# Designing a minibinder against a DUF6036 domain

A proline, set in a loop between a methionine and a leucine, offers a nonpolar ring to any binder approaching this site. The target is a DUF6036 domain-containing protein from the FCB group of bacteria, and the binder is a helical protein of 91 residues. All structures and outcomes here are computed, with each change judged from a predicted interface and nothing measured.

Target sequence: MGNIFNDDFQDFLKSFNECDVEYILVGGYSVILHGYSRTTGDMDIWVRKTKGNYQKIANAFEQFGMPLFDMTEENFLSNPAFDVFTFGRVPVSIDLITKLKGLEFDKAYQNAADYVVEGLKIRLIHYKDLIKAKKAAGRPRDINDIENLENSSD

Starting binder sequence: QEREILKFSNGEDFLPRQIERFYRYADKLLGFSEEDFTPEEREFFDEKRAYGIELIGLLERGELTQDEAMDFFSIVRLFRRLYRRIRRRRQ

Predicted starting complex, target first:
């Protein structure tokens, strides 16, 4: 099986890894990696909301070659209107998430594990945390993901 | 008078650095021989180089849209990736 990440997503994650960004892969790609093969559009990355991590993210964006747009330090750290920042367009649409309903970053990061896909290291959300996040979100897609993830464990 | 710089929150040097990277990787790719490229890679490089130069022209006239800026940054990343792929093949 080939790599599920397109070339830009792979380069983006490599830049995050090389700059030591504290992140957890979540959302549709994490569902695929936990065993439910389905299509997904964007890549969802949950990042630690700290000044130090913001600087690492900014460095990674510089290395990758992506503008920050309105993701200023203030908007990232202090503006309650922003809990997600979207970059690029399909197929390179990337959501950086600073808050995930039902979970706390520090605990989820401690639970997460490094997963290697074709030489690409990824900090993957723990299975139980993924299920918890999907239950808290509760959208039809999330319910479908839960059902299929639990069935594929057979 | 002054070149209009799109506001990206990355700092004043971001866009000039991306333009420098565009030309740097284009020069590296031009340094490979014809045999180092597949026909598809060569067509891709020629097409995207012409487009990237056009986008720099739009920027200098203050006419670059956000979507076009994203195209430009994507070309820079694509050139970096193409360069690395050909370099690895030559090892």
């Amino acid at each position: 099986m080939g790599n599920i990440f397109n070339d830009d997503f792979q380069d983006f994650l490599k830049s995050f890894n090389e700059c030591d960004v504290e992140y957890i892969l979540v959302g549709g790609y994490s569902v695929i990696l936990h065993g439910y093969s389905r299509t997904t559009g964007d890549m969802d990355i949950w990042v630690r909301k700290t000044k130090g991590n913001y600087q690492k993210i900014a460095n990674a964006f510089e290395q990758f070659g992506m503008p920050l747009f309105d993701m200023t330090e203030e908007n990232f750290l202090s503006n309650p209107a922003f809990d997600v920042f979207t970059f690029g367009r399909v197929p390179v649409s990337i959501d950086l998430i600073t808050k995930l309903k039902g979970l706390e970053f520090d605990k989820a990061y401690q639970n997460a594990a490094d997963y290697v896909v074709e030489g690409l290291k990824i900090r993957l959300i723990h299975y139980k945390d993924l299920i918890k996040a999907k239950k808290a979100a509760g959208r039809p897609r999330d319910i479908n993901d839960i059902e299929n993830l639990e069935n594929s464990s057979d | 008078q002054e070149r209009e710089i799109l506001k990206f929150s990355n700092g004043e040097d971001f866009l000039p650095r991306q333009i420098e990277r565009f030309y740097r990787y284009a020069d590296k790719l031009l340094g490979f021989s014809e045999e180092d490229f597949t026909p598809e890679e060569r067509e891709f490089f020629d097409e995207k180089r012409a487009y990237g130069i056009e986008l720099i022209g739009l920027l200098e006239r203050g006419e670059l849209t956000q979507d076009e800026a994203m195209d430009f940054f994507s070309i820079v990343r694509l050139f970096r990736r193409l360069y690395r792929r050909i370099r690895r093949r030559r090892q």

At the start, binder Phe14 and Phe73 rest against that proline, target Pro67. Arg17 and Arg21 on binder helix 1 pair with target Glu62. On helix 3, Asp71 pairs with target Arg89, while Arg77, Arg80 and Arg81 reach target Asp7, Asp8, Asp11 and the stretch from Gln63 to Gly65.

Every change is made in the binder. Each round builds on, and is compared with, the current lead, the best design so far.

## Helix 1 and the proline loop

Round 1. What does Gly11Leu/Arg49Ala/Met70Gln/Arg87Lys do to the starting design?

Result: It ranks higher and becomes the current lead. Leu11, on helix 1, covers target Pro67 where glycine made no lasting contact, plausibly burying more nonpolar surface. On helix 3, Met70 lay against target Met66, Pro67 and Phe69, whereas Gln70 leans on target Arg89. Binder Phe8, Ser9 and Asn10 give up contacts with the loop, and positions 49 and 87 stay clear of the target. No single change can be credited.

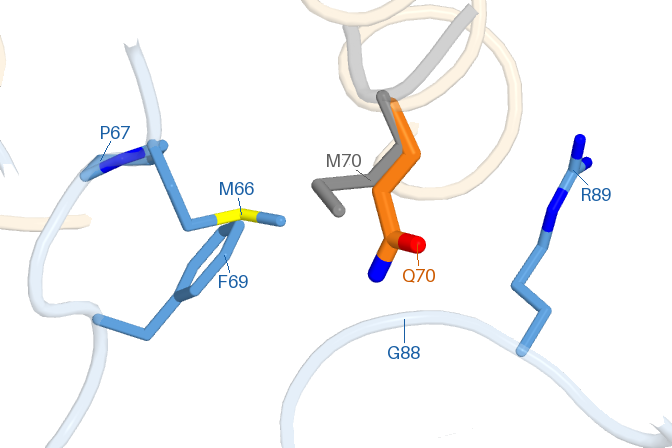
Met70Gln near target Met66, Pro67, Phe69 and Arg89, with the old side chain gray, the new one orange and target residues blue. Here and below, any dashes link polar atoms that lie close in one sampled model; the text follows the consensus of the predictions, so the two can differ.

Round 2. How does Leu11Ile/Arg17Glu fare?

Result: The pair is predicted to destabilize the complex greatly and is dropped. Ile11 still touches target Pro67, but Glu17 replaces a salt bridge to target Glu62 with a like charge, and binder Arg21 loses its bridge too. Repulsion is the likeliest explanation, though it is not tested alone.

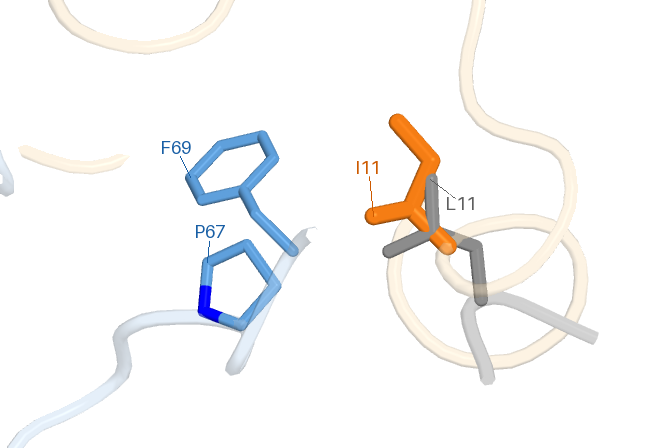
Leu11Ile beside target Pro67 and Phe69.

Round 3. What follows from Leu15Phe/Arg24Glu/Leu78Gln?

Result: The calculation favors it, and it becomes the current lead. None of these positions, on helices 1 and 3, touches the target steadily before or after, so contacts do not explain the gain.

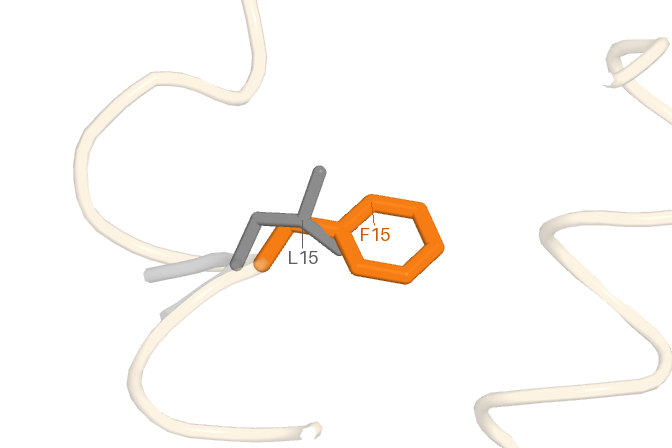
Leu15Phe, with no target residue near enough to draw.

## Helix 3 and the charged residues around the loop

Round 4. What is the effect of Leu11Asp/Arg17Lys/Asp71Glu/Arg77Gly?

Result: The set is strongly disfavored and discarded. The binder can no longer be placed reliably, so only the old contacts guide us. Asp11 puts charge where leucine covered target Pro67, and Lys17 and Glu71 keep their charges but alter their reach. Gly77 removes a side chain that paired with target Asp8, lay against Phe64 and hydrogen-bonded to the Gly65 backbone. Any of these could matter.

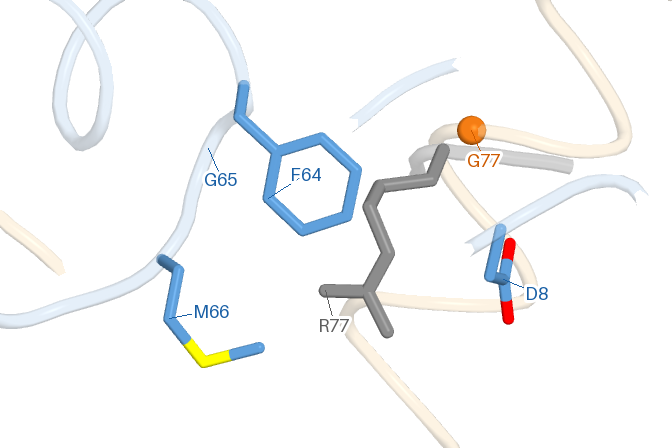
Arg77Gly near target Asp8, Phe64, Gly65 and Met66.

Round 5. Where does Gln70Asp/Arg80Tyr rank?

Result: Far lower, so the current lead stands. Asp70 only grazes target Phe69 instead of leaning on Arg89. Tyr80 loses arginine's hydrogen bonds to the target backbone at Gln63 and Phe64, probably because it cannot reproduce that flexible, multi-donor tip. A new salt bridge from binder Arg84 to target Asp11 does not compensate.

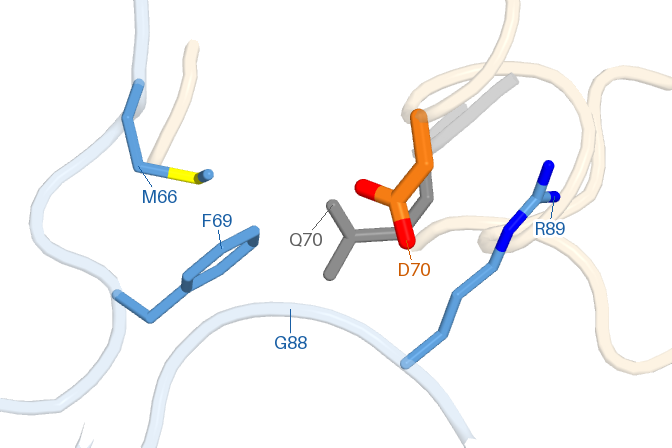
Gln70Asp near target Phe69, Gly88 and Arg89.

Round 6. What about Arg17Glu/Gln70Arg/Arg80Glu?

Result: This is expected to reduce affinity sharply and is set aside. No dependable pose emerges. Judging from the current lead, Glu17 would face target Glu62, Arg70 would approach target Arg89, and Glu80 could not donate hydrogen bonds to backbone carbonyls. Each is a plausible electrostatic mismatch.

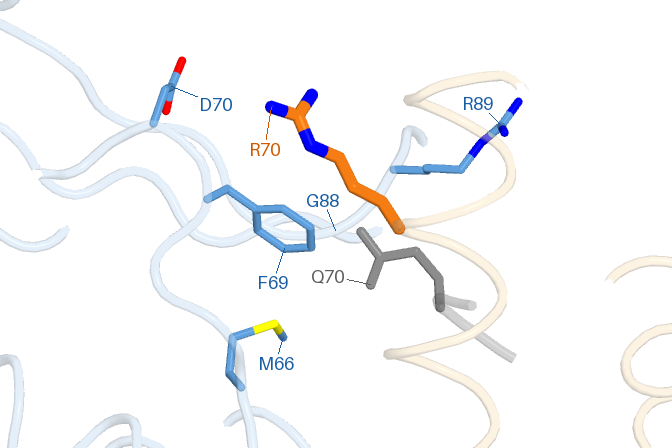
Gln70Arg near target Phe69, Asp70 and Arg89.

## Around target Glu62 and the binder's N-terminus

Round 7. How does the calculation treat Arg17Tyr/Arg21His/Phe73Tyr?

Result: It strongly disfavors the set, which is not kept. Tyr17 touches and hydrogen-bonds to target Glu62, but His21 loses contact and neither forms a salt bridge. Tyr73 stays on target Pro67, while the binder shifts and its Leu11 leaves that ring. A neutral hydrogen bond may be a poor substitute for charge pairing here.

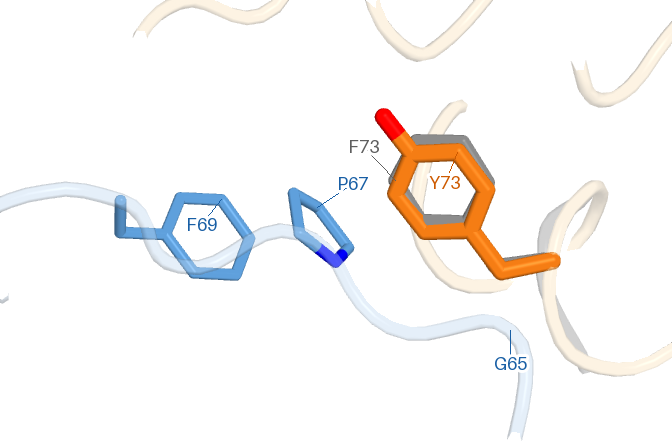
Phe73Tyr beside target Gly65, Pro67 and Phe69.

Round 8. What does Arg3Asn/Phe8Asp/Pro16Lys bring?

Result: It is predicted to be beneficial and becomes the current lead. Positions 3 and 8, in the N-terminal loop, and 16, in helix 1, have no lasting target contact in either design. Binder Phe14 now also touches target Glu62. Removing a proline may let helix 1 settle better, but that is conjecture.

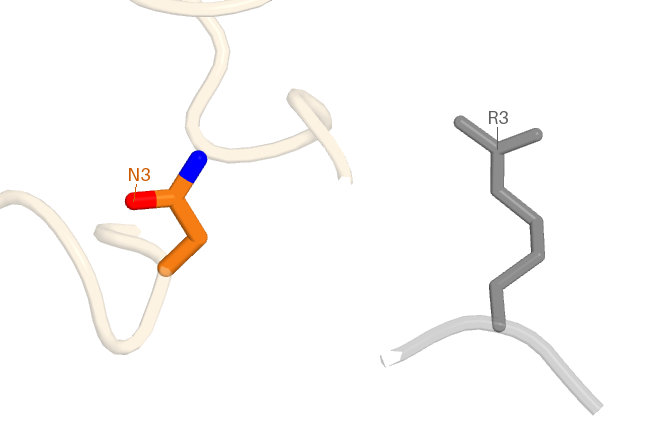
Arg3Asn, with the old binder laid onto the new pose and no target residue near enough to draw.

Round 9. How does Ser9Glu/Gln18His/Arg88Glu compare?

Result: It ranks lower and is dropped. His18 rests on target Gly65, which glutamine only brushed, and positions 9 and 88 remain out of contact. Binder Asp67 and Gln70 rearrange around target Gly88 and Arg89. These exchanges give no clear reason for the decline.

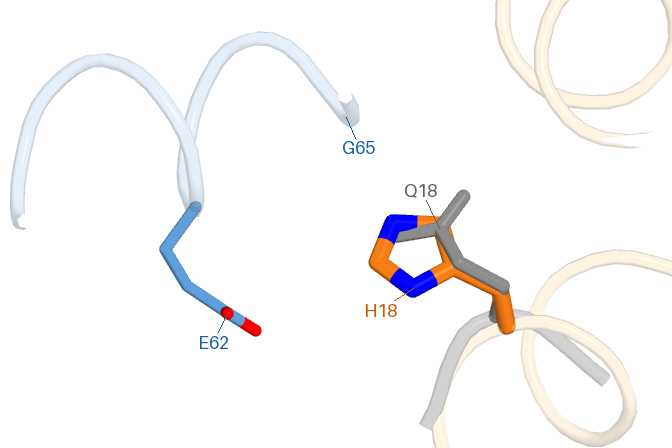
Gln18His beside target Glu62 and Gly65.

## The nonpolar center and its rim

Round 10. What happens with Phe14Trp/Arg21Ser/Asp71Glu/Phe73Glu?

Result: The changes are predicted to be highly deleterious and are discarded. The pose becomes uncertain. Both phenylalanines lay on target Pro67, where tryptophan may be too bulky and glutamate too polar. Ser21 cannot form a salt bridge with target Glu62, and Glu71 lengthens the partner of target Arg89.

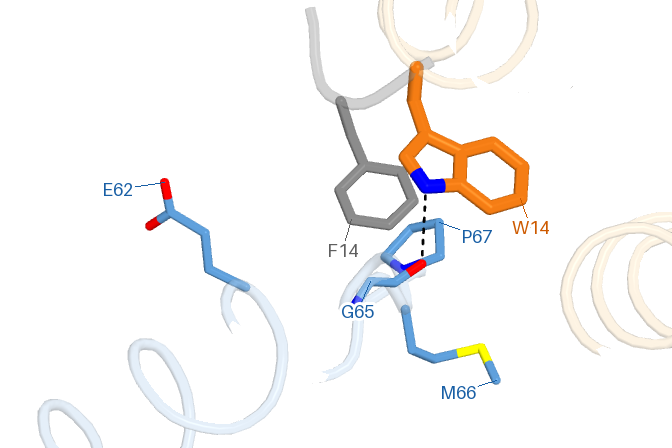
Phe14Trp near target Glu62, Gly65, Met66 and Pro67.

Round 11. How does Leu11Ile/Phe14Pro/Asp71Ala perform?

Result: It ranks much lower, leaving the current lead in place. All three positions lose contact: Ile11 with target Pro67, Pro14 with target Glu62 and Gly65 to Pro67, and Ala71 with target Arg89. Isoleucine kept its contact in round 2, so the neighboring proline, which can distort a helix, may be what displaces it.

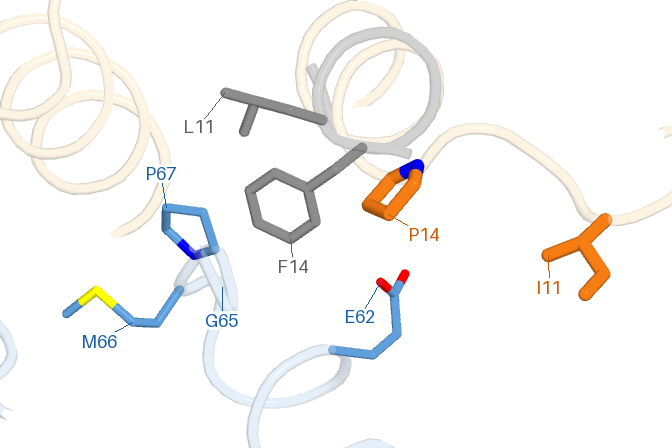
Phe14Pro and Leu11Ile near target Glu62, Gly65, Met66 and Pro67.

Round 12. What is predicted for Gln70Phe/Arg80Asp/Arg81Phe?

Result: A large destabilization of the complex, so the set is rejected. No reliable placement is found. Phe70 replaces the polar neighbor of target Arg89, Asp80 removes the donors to the target backbone, and Phe81 cannot form arginine's salt bridges with target Asp8 and Asp11. Losing positive charge beside this acidic patch probably contributes.

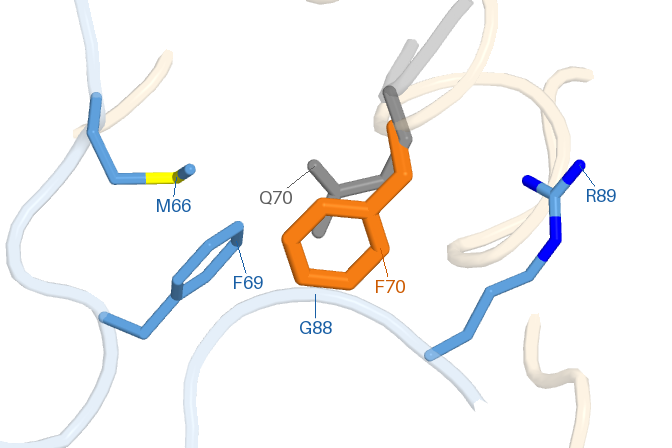
Gln70Phe near target Met66, Phe69 and Arg89.

Round 13. What comes of Phe14Tyr/Arg17Val/Arg21Met?

Result: The design is strongly disfavored and goes no further. Tyr14 keeps touching target Met66 and Pro67 and adds hydrogen bonds to the backbone of Gly65 and Met66. Val17 and Met21, however, abandon target Glu62. The lost salt bridges may outweigh anything the hydroxyl offers.

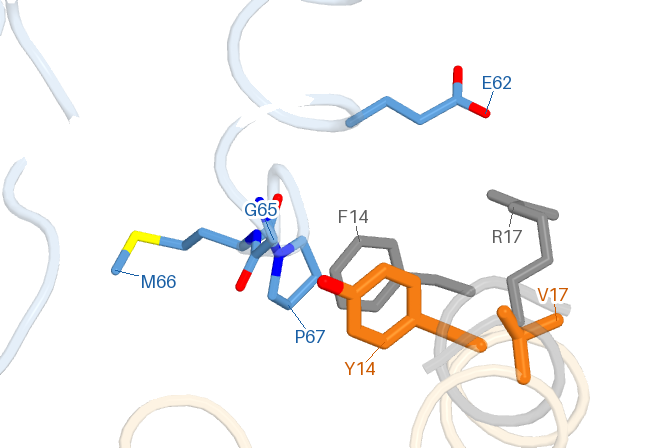
Phe14Tyr and Arg17Val near target Glu62, Gly65, Met66 and Pro67.

Round 14. What does Glu20Ala/Gln66Ile do?

Result: It is expected to enhance affinity and becomes the current lead. Position 20, on helix 1, stays out of contact. Ile66, on helix 3, lightly brushes target Phe69, which Gln66 no longer touched steadily. Binder Gln70 also gains contact with target Phe69, and Arg80 with target Phe64. Closer packing may explain the gain, though neither change is isolated.

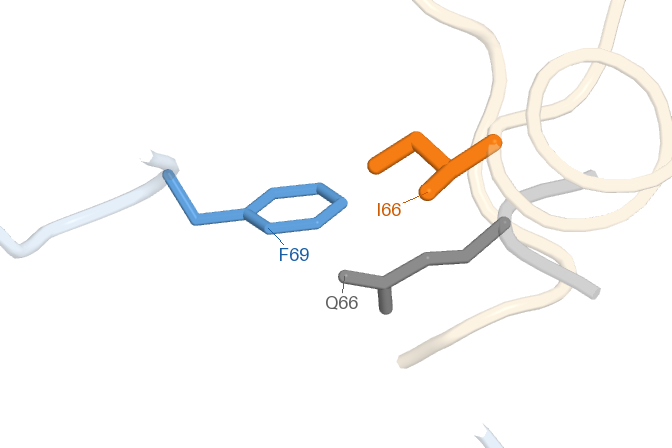
Gln66Ile beside target Phe69.

Round 15. Where does Phe14Trp/Arg17Pro/Arg77Asn stand?

Result: It ranks far lower and is not kept. The binder has no trustworthy pose. Trp14 enlarges the ring against the target loop, Pro17 removes a salt bridge to target Glu62 and may bend helix 1, and Asn77 lacks the charge that paired with target Asp8.

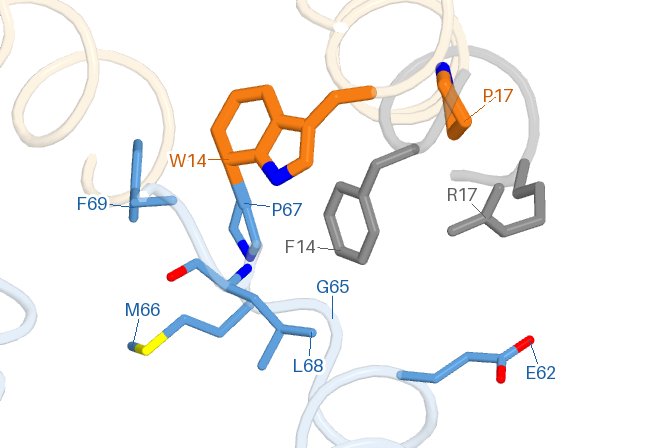
Phe14Trp and Arg17Pro near target Glu62 and the loop from Gly65 to Phe69.

## What this target wants

The best design is that of round 14, which also carries the changes of rounds 1, 3 and 8. It ranks far above the start, and its interface is predicted with confidence.

Final binder sequence: QENEILKDSNLEDFFKRQIARFYEYADKLLGFSEEDFTPEEREFFDEKAAYGIELIGLLERGELTIDEAQDFFSIVRQFRRLYRRIKRRRQ

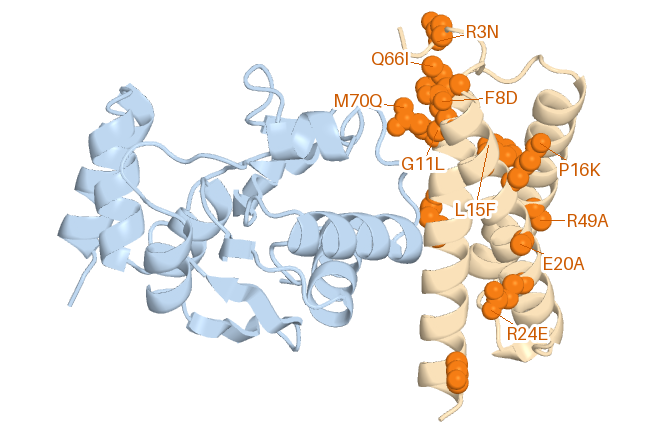
The final complex, with the target pale blue, the binder pale orange and side chains that differ from the start as orange spheres.

The predictions favor a nonpolar center with a charge-matched rim. Binder Leu11, Phe14 and Phe73 cover target Pro67, while Leu11 and Gln70 also meet target Phe69. Arginines suit binder positions 17 and 21 opposite target Glu62, positions 77 and 81 opposite the target's aspartates, and position 80 against the target backbone at Gln63 and Phe64. Target Arg89 is met by binder Asp67, Asp71 and the neutral Gln70.

The calculations disfavor designs that put acids opposite target Glu62, charges against the proline ring, or new prolines in helix 1. Every design that replaces one of those five arginines ranks far lower. Because changes always come in groups, these preferences are inferred from patterns, and no single substitution is established as their cause.